Nanobody design against a Streptomyces anti-sigma factor antagonist

The target was an anti-sigma factor antagonist from Streptomyces, possibly a single domain of the full protein.

Target sequence: MSPSYAHAHTYRTRTCTVVEFHGEVDLDGIVEIGRQLDLATAPAAPAVVIDLSPATFVDCSGLSLLCRARRRVGERGGRLRLVCADRRVLRTLRASGLIDAFAPVPTVGEALGGLGPES

Starting nanobody (VHH): QVQLQESGGGLVQAGGSLRLSCAASGNISNIFLMGWYRQAPGKEREFVAGIVIGDLITYADSVKGRFTISRDNAKNTVYLQMNSLKPEDTAVYYCAVLFPGTTDVGESGLYWGQGTQVTVSS

The site comprised target helix residues from C60 to R71 and from R88 to A101, along with loop residues F57, V58, D59 and G97. Numbering is sequential along each chain rather than by an antibody scheme. All structures and outcomes here were predicted by a model, and none was verified by experiment. Each round mutated the parent, meaning the best nanobody up to that point.

1. L56→F, in CDR2, was predicted to strengthen binding greatly. The leucine had only grazed target C67, R70, L98 and A101, whereas the phenylalanine rested against them all. The broader ring probably filled out this largely nonpolar patch. Binder V52 also gained contact with target C67, while binder I53 left target S64. This design became the parent.

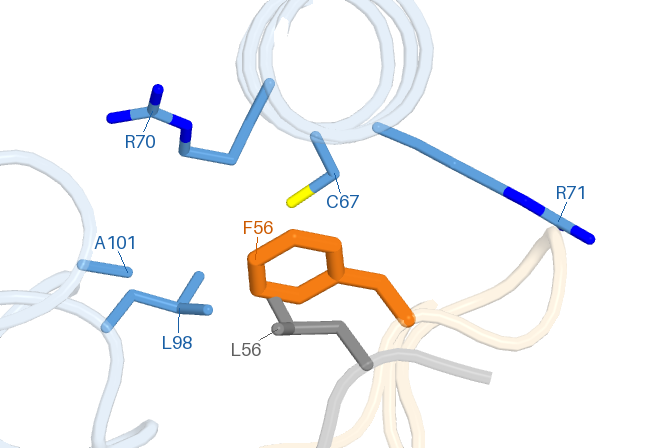
L56→F beside target C67, R70, R71, L98 and A101, with the old side chain gray, the new one orange and target residues blue. These views use one predicted model apiece and draw its polar contacts as dashes; some don't hold up in repeat predictions, and the text doesn't count them.

2. F32→W in CDR1, together with G106→E in CDR3, underperformed badly in silico. The tryptophan added hydrogen bonds to target S64 and the C60 backbone, but binder V52 left target C67 and L98, and binder P100 lost its backbone bond to target C60. Position 106 still only brushed target R91. The larger ring may have displaced its neighbours, though neither mutation was tested alone.

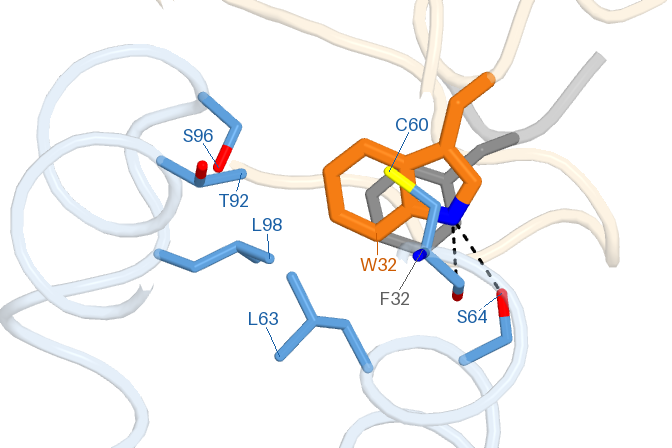
F32→W among target C60, L63, S64, S96 and L98.

3. With G54→S in CDR2, predicted binding was sharply reduced. The backbone hydrogen bond to target R71 survived, but binder F32 and V52 came off target L98, and binder P100 no longer bonded to target C60. Replacing the flexible glycine may have shifted the loops in this parent.

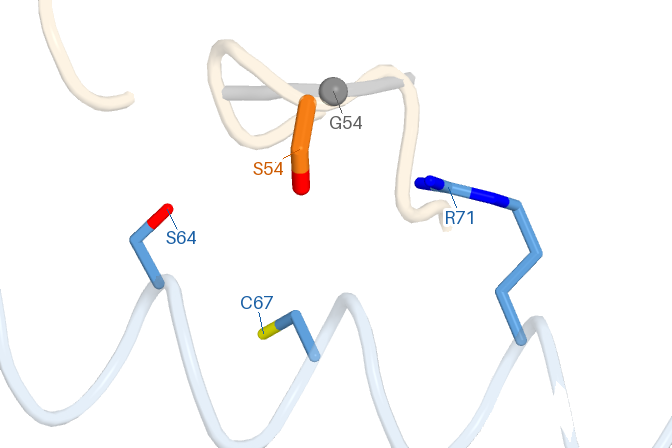
G54→S near target S64, C67 and R71.

4. V52→F, also in CDR2, was predicted to weaken binding severely. The ring kept the valine's contacts with target C67 and L98 and reached S96. However, binder F32 lost target L98, and hydrogen bonds from binder T58 to target G97 and from binder P100 to target C60 disappeared. The space seemed too tight for an aromatic.

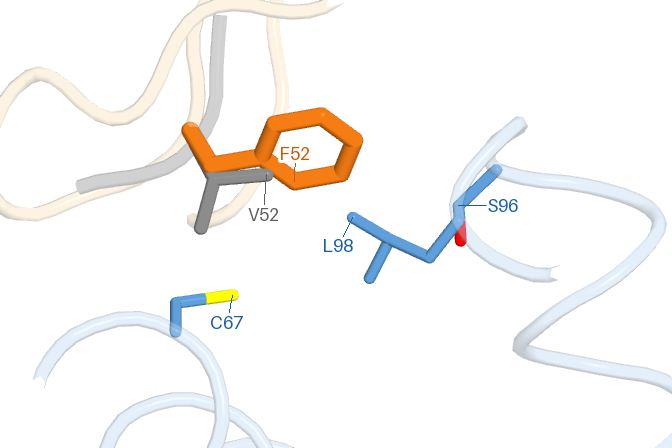
V52→F against target C67, S96 and L98.

5. L98→M in the binder's CDR3 underperformed the parent in silico. The leucine had leaned on target C60, and the longer methionine also reached A95 and S96, while binder V105 lost target R91. The extra reach apparently did not make up for that disturbance.

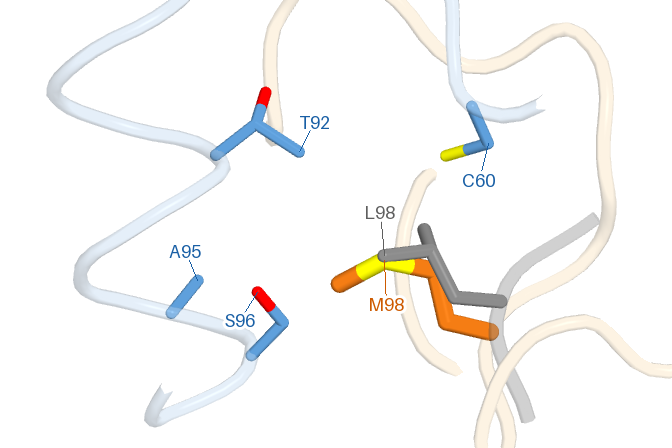
Binder L98→M near target C60, T92, A95 and S96.

6. Predicted binding fell steeply with T102→S in CDR3. The threonine's backbone bond to target C60 gave way to a faint touch on D59 and C60, and binder P100 lost its hold on target C60 and S61. In this parent, the branched side chain may have helped keep the loop in shape.

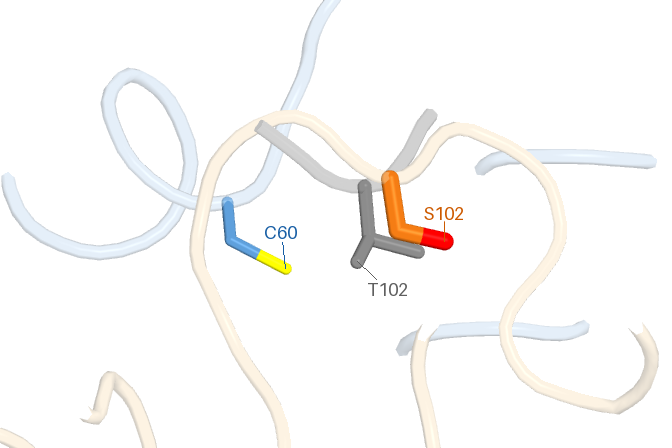
T102→S beside target C60.

7. G106→W in CDR3 was predicted to weaken binding. The glycine had skimmed target R91, but the tryptophan found no stable partner. Binder P100 and T102 lost their backbone bonds to the target's C60–S61 segment, suggesting that the bulk moved the loop.

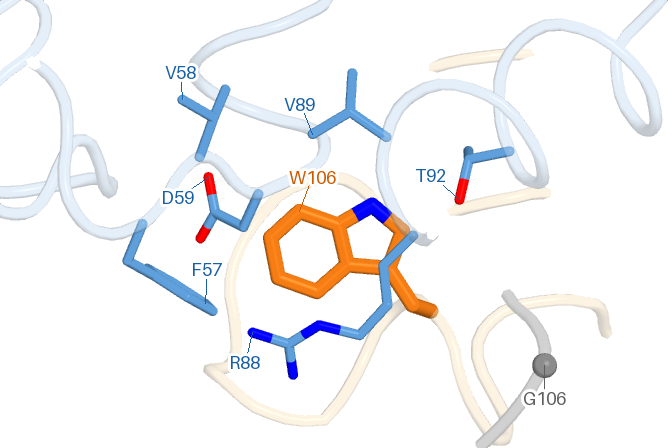
G106→W, with the old binder overlaid on the new pose, near target F57, D59, R88 and T92.

8. The pair F32→G and D104→E, in CDR1 and CDR3, underperformed by a wide margin in silico. In the parent, F32 had covered target C60, L63, S64 and L98, and D104 had lain against target R88 and formed a salt bridge with R91. The mutant could not be placed reliably, so its contacts were unknown. Removing the ring was a plausible cause, but the longer acid could also have contributed.

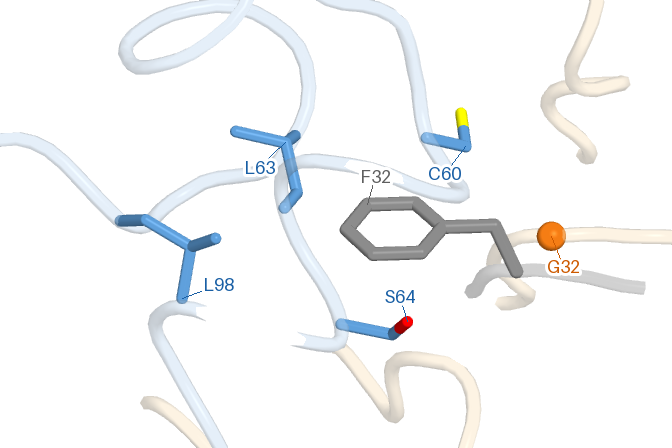
F32→G with target C60, L63, S64 and L98.

9. T58→V in CDR2 and P100→L in CDR3 together greatly improved predicted binding. Binder position 58 traded a hydrogen bond to the target G97 backbone for nonpolar contact with target G97 and L98. The leucine at 100 kept the proline's backbone bonds to target C60 and S61 and its contact with S61. Better hydrophobic packing or a less constrained CDR3 could explain the gain, but the mutations were not separated. Both were carried into the new parent.

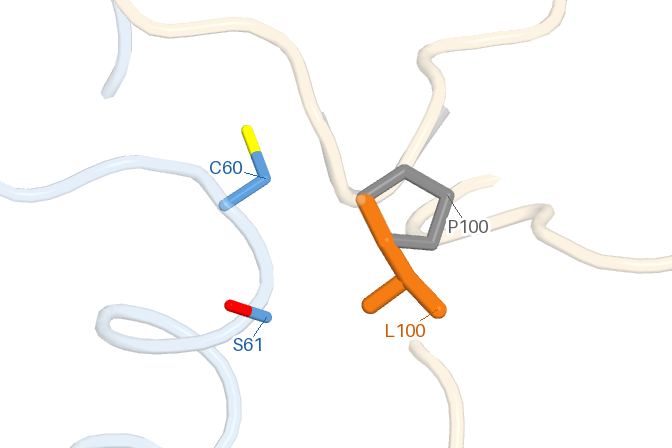
P100→L beside target C60 and S61.

10. Combining V52→T in CDR2 with F99→Y in CDR3 was predicted to weaken binding substantially. The more polar threonine nearly lost the valine's contact with target C67, while position 99 remained at the fringe of target C60. Binder F32 and T103 gained contacts, but binder D104 left target R88, and binder V105 lost target R91 and its bond to T92. Either new hydroxyl could have been responsible.

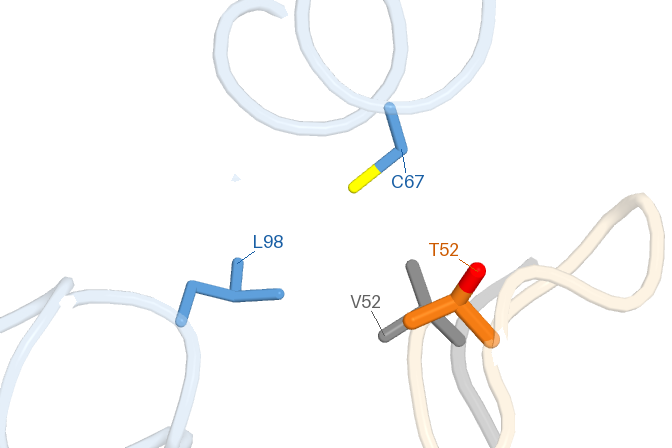
V52→T near target C67 and L98.

11. G101→Y in CDR3 left predicted binding essentially unchanged, and the parent was kept. Tyrosine, like glycine, hardly reached target D59, so there was probably room for the ring but little for it to grip.

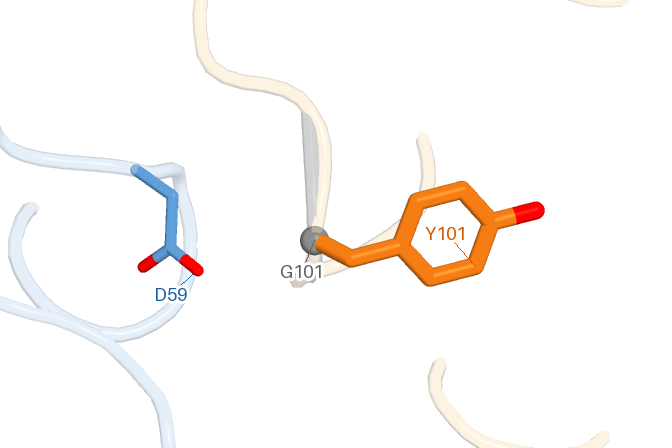
G101→Y near target D59.

12. T102→H in CDR3 heavily underperformed in silico. The backbone bond to target C60 remained, and the only contact lost was between binder V105 and target R91. The contacts did not account for so large a drop.

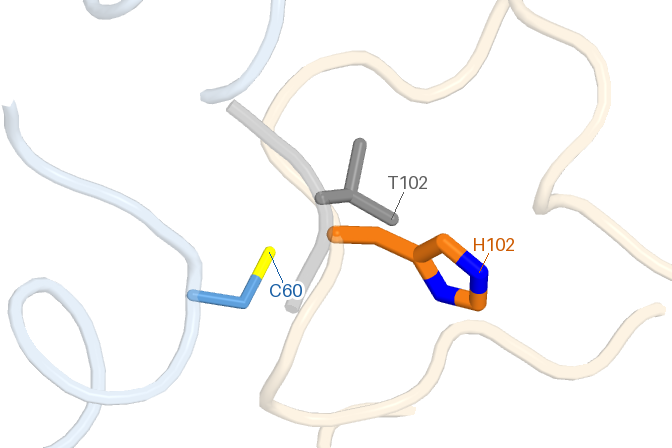
T102→H beside target C60.

13. Predicted binding was much reduced by L98→F and L100→F, both in the binder's CDR3. F98 extended from target C60 to T92 and S96. F100 lay against target C60 and S61 but without the leucine's backbone bonds. Binder T102 also lost its bond to target C60, and binder V105 left target T92. One or both rings probably pushed the loop out of position.

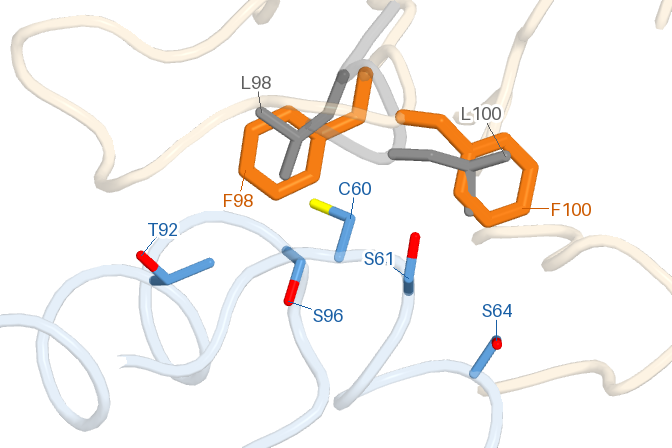
Binder L98→F and L100→F near target C60, S61, S64, T92 and S96.

14. F56→L in CDR2, paired with T103→F in CDR3, made little difference to predicted binding. The leucine kept target C67 but gave up target R70 and L98, while F103 spread from target F57 onto V58, D59 and R88. Smaller shifts occurred around binder F32, V52, I53 and V105. Given round 1, a gain at 103 may have offset a loss at 56, but T103→F was not tested alone. The parent stayed.

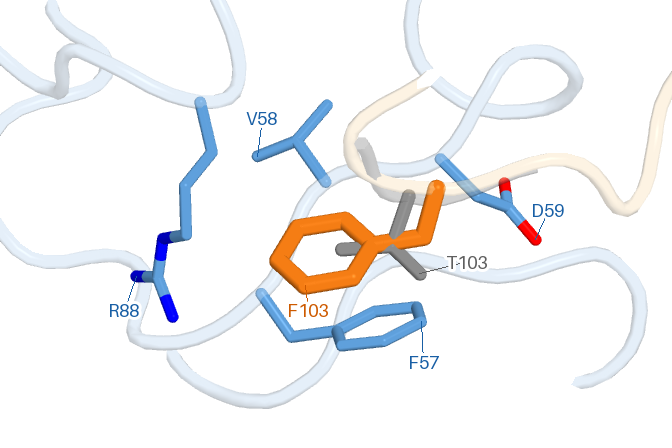
T103→F against target F57, V58, D59 and R88.

15. G54→S in CDR2 with G106→S in CDR3 performed about as well as the parent in silico and was not adopted. Position 54 kept its backbone bond to target R71, and position 106 still grazed target R91. The penalty of round 3 did not recur, perhaps because of the newer parent or the accompanying serine.

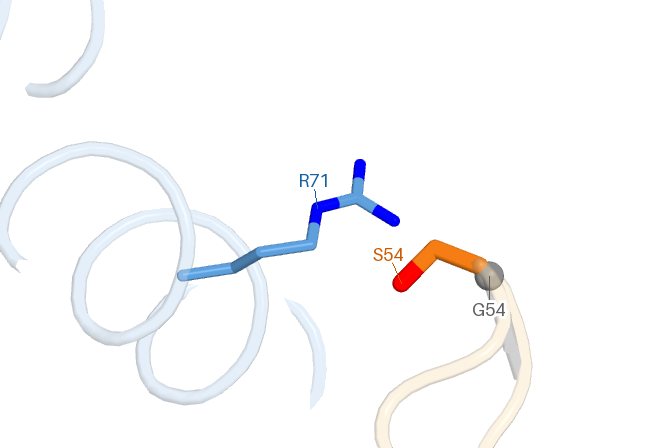
G54→S beside target R71.

16. F32→Y in CDR1 and D104→G in CDR3 were together predicted to weaken binding considerably. The tyrosine held target C60, L63 and S64 but lost target L98. The glycine gave up the salt bridge to target R91. New hydrogen bonds from its backbone to target R88 and T92, and from binder T103 to target V58, apparently did not compensate. The blame could not be divided between the mutations.

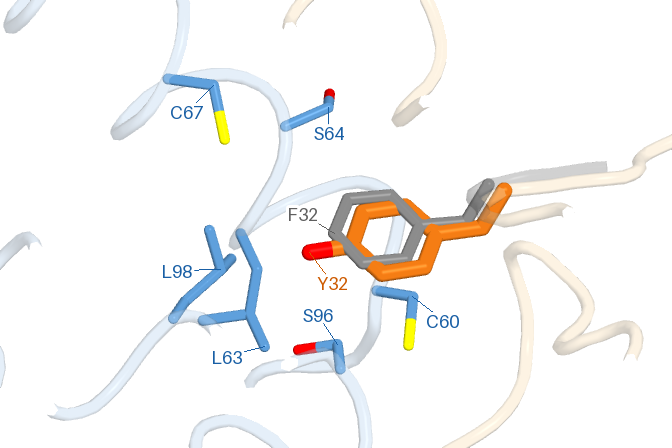
F32→Y among target C60, L63, S64, C67 and L98.

17. T102→S in CDR3, now on the round 9 parent, left predicted binding about level and was not kept. Unlike in round 6, the backbone bond to target C60 held. Binder D104 gained a backbone bond to target T92, while binder V105 lost target R91 and A95. Leucine in place of proline at binder position 100 may have made the loop more tolerant.

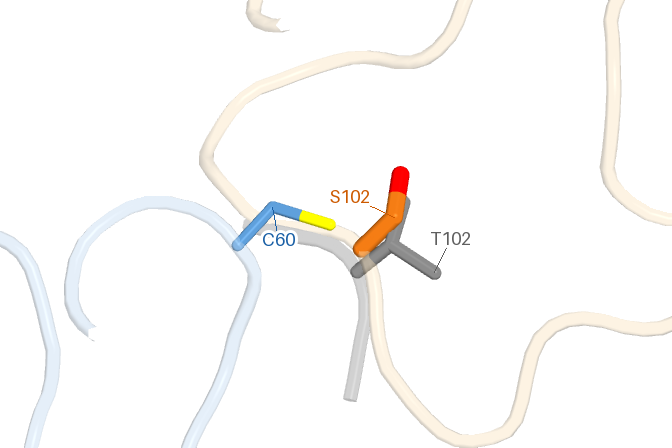
T102→S next to target C60.

The best design overall came from round 9 and carried L56→F, T58→V and P100→L. It far outperformed the starting nanobody in silico, with a confidently modelled interface.

Final sequence: QVQLQESGGGLVQAGGSLRLSCAASGNISNIFLMGWYRQAPGKEREFVAGIVIGDFIVYADSVKGRFTISRDNAKNTVYLQMNSLKPEDTAVYYCAVLFLGTTDVGESGLYWGQGTQVTVSS

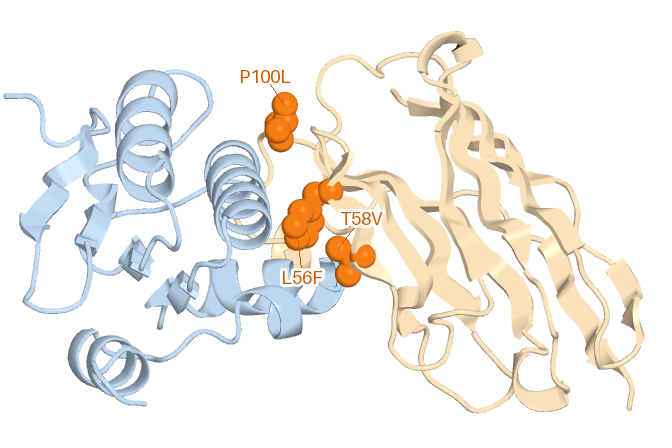
The final complex, with the target pale blue, the binder pale orange and side chains differing from the start as orange spheres.

For this target, the predictions favored closely fitted nonpolar side chains over the patch around target C60, L63, C67 and L98. On the binder, that meant phenylalanine at 32 and 56 and valine at 52, with V58 and L100 favored as a pair. The ring at 56 was the only gain traced to a single mutation. Binder L33, Y37 and F47 met the target's A95–G97 stretch throughout as unmutated positions.

In CDR3, the predictions favored a leucine at 98 and a loop shape that let positions 100 and 102 bond to the backbone at target C60–S61. The best design also placed an acid, D104, against target R91 and a small hydrophobe, V105, against target R91, T92 and A95. Binder D61 remained near the like-charged target D100, and relieving this was not tested.

The predictions argued against added bulk at binder positions 52, 98 and 106, and against histidine at 102. Every design that replaced F32 or D104 fared much worse, though always with a second mutation present. Position 101 tolerated a ring, as apparently did 103, while serine at 54 or 102 depended on the surrounding sequence. New contacts were generally not favored when they came at the cost of existing packing or backbone bonds.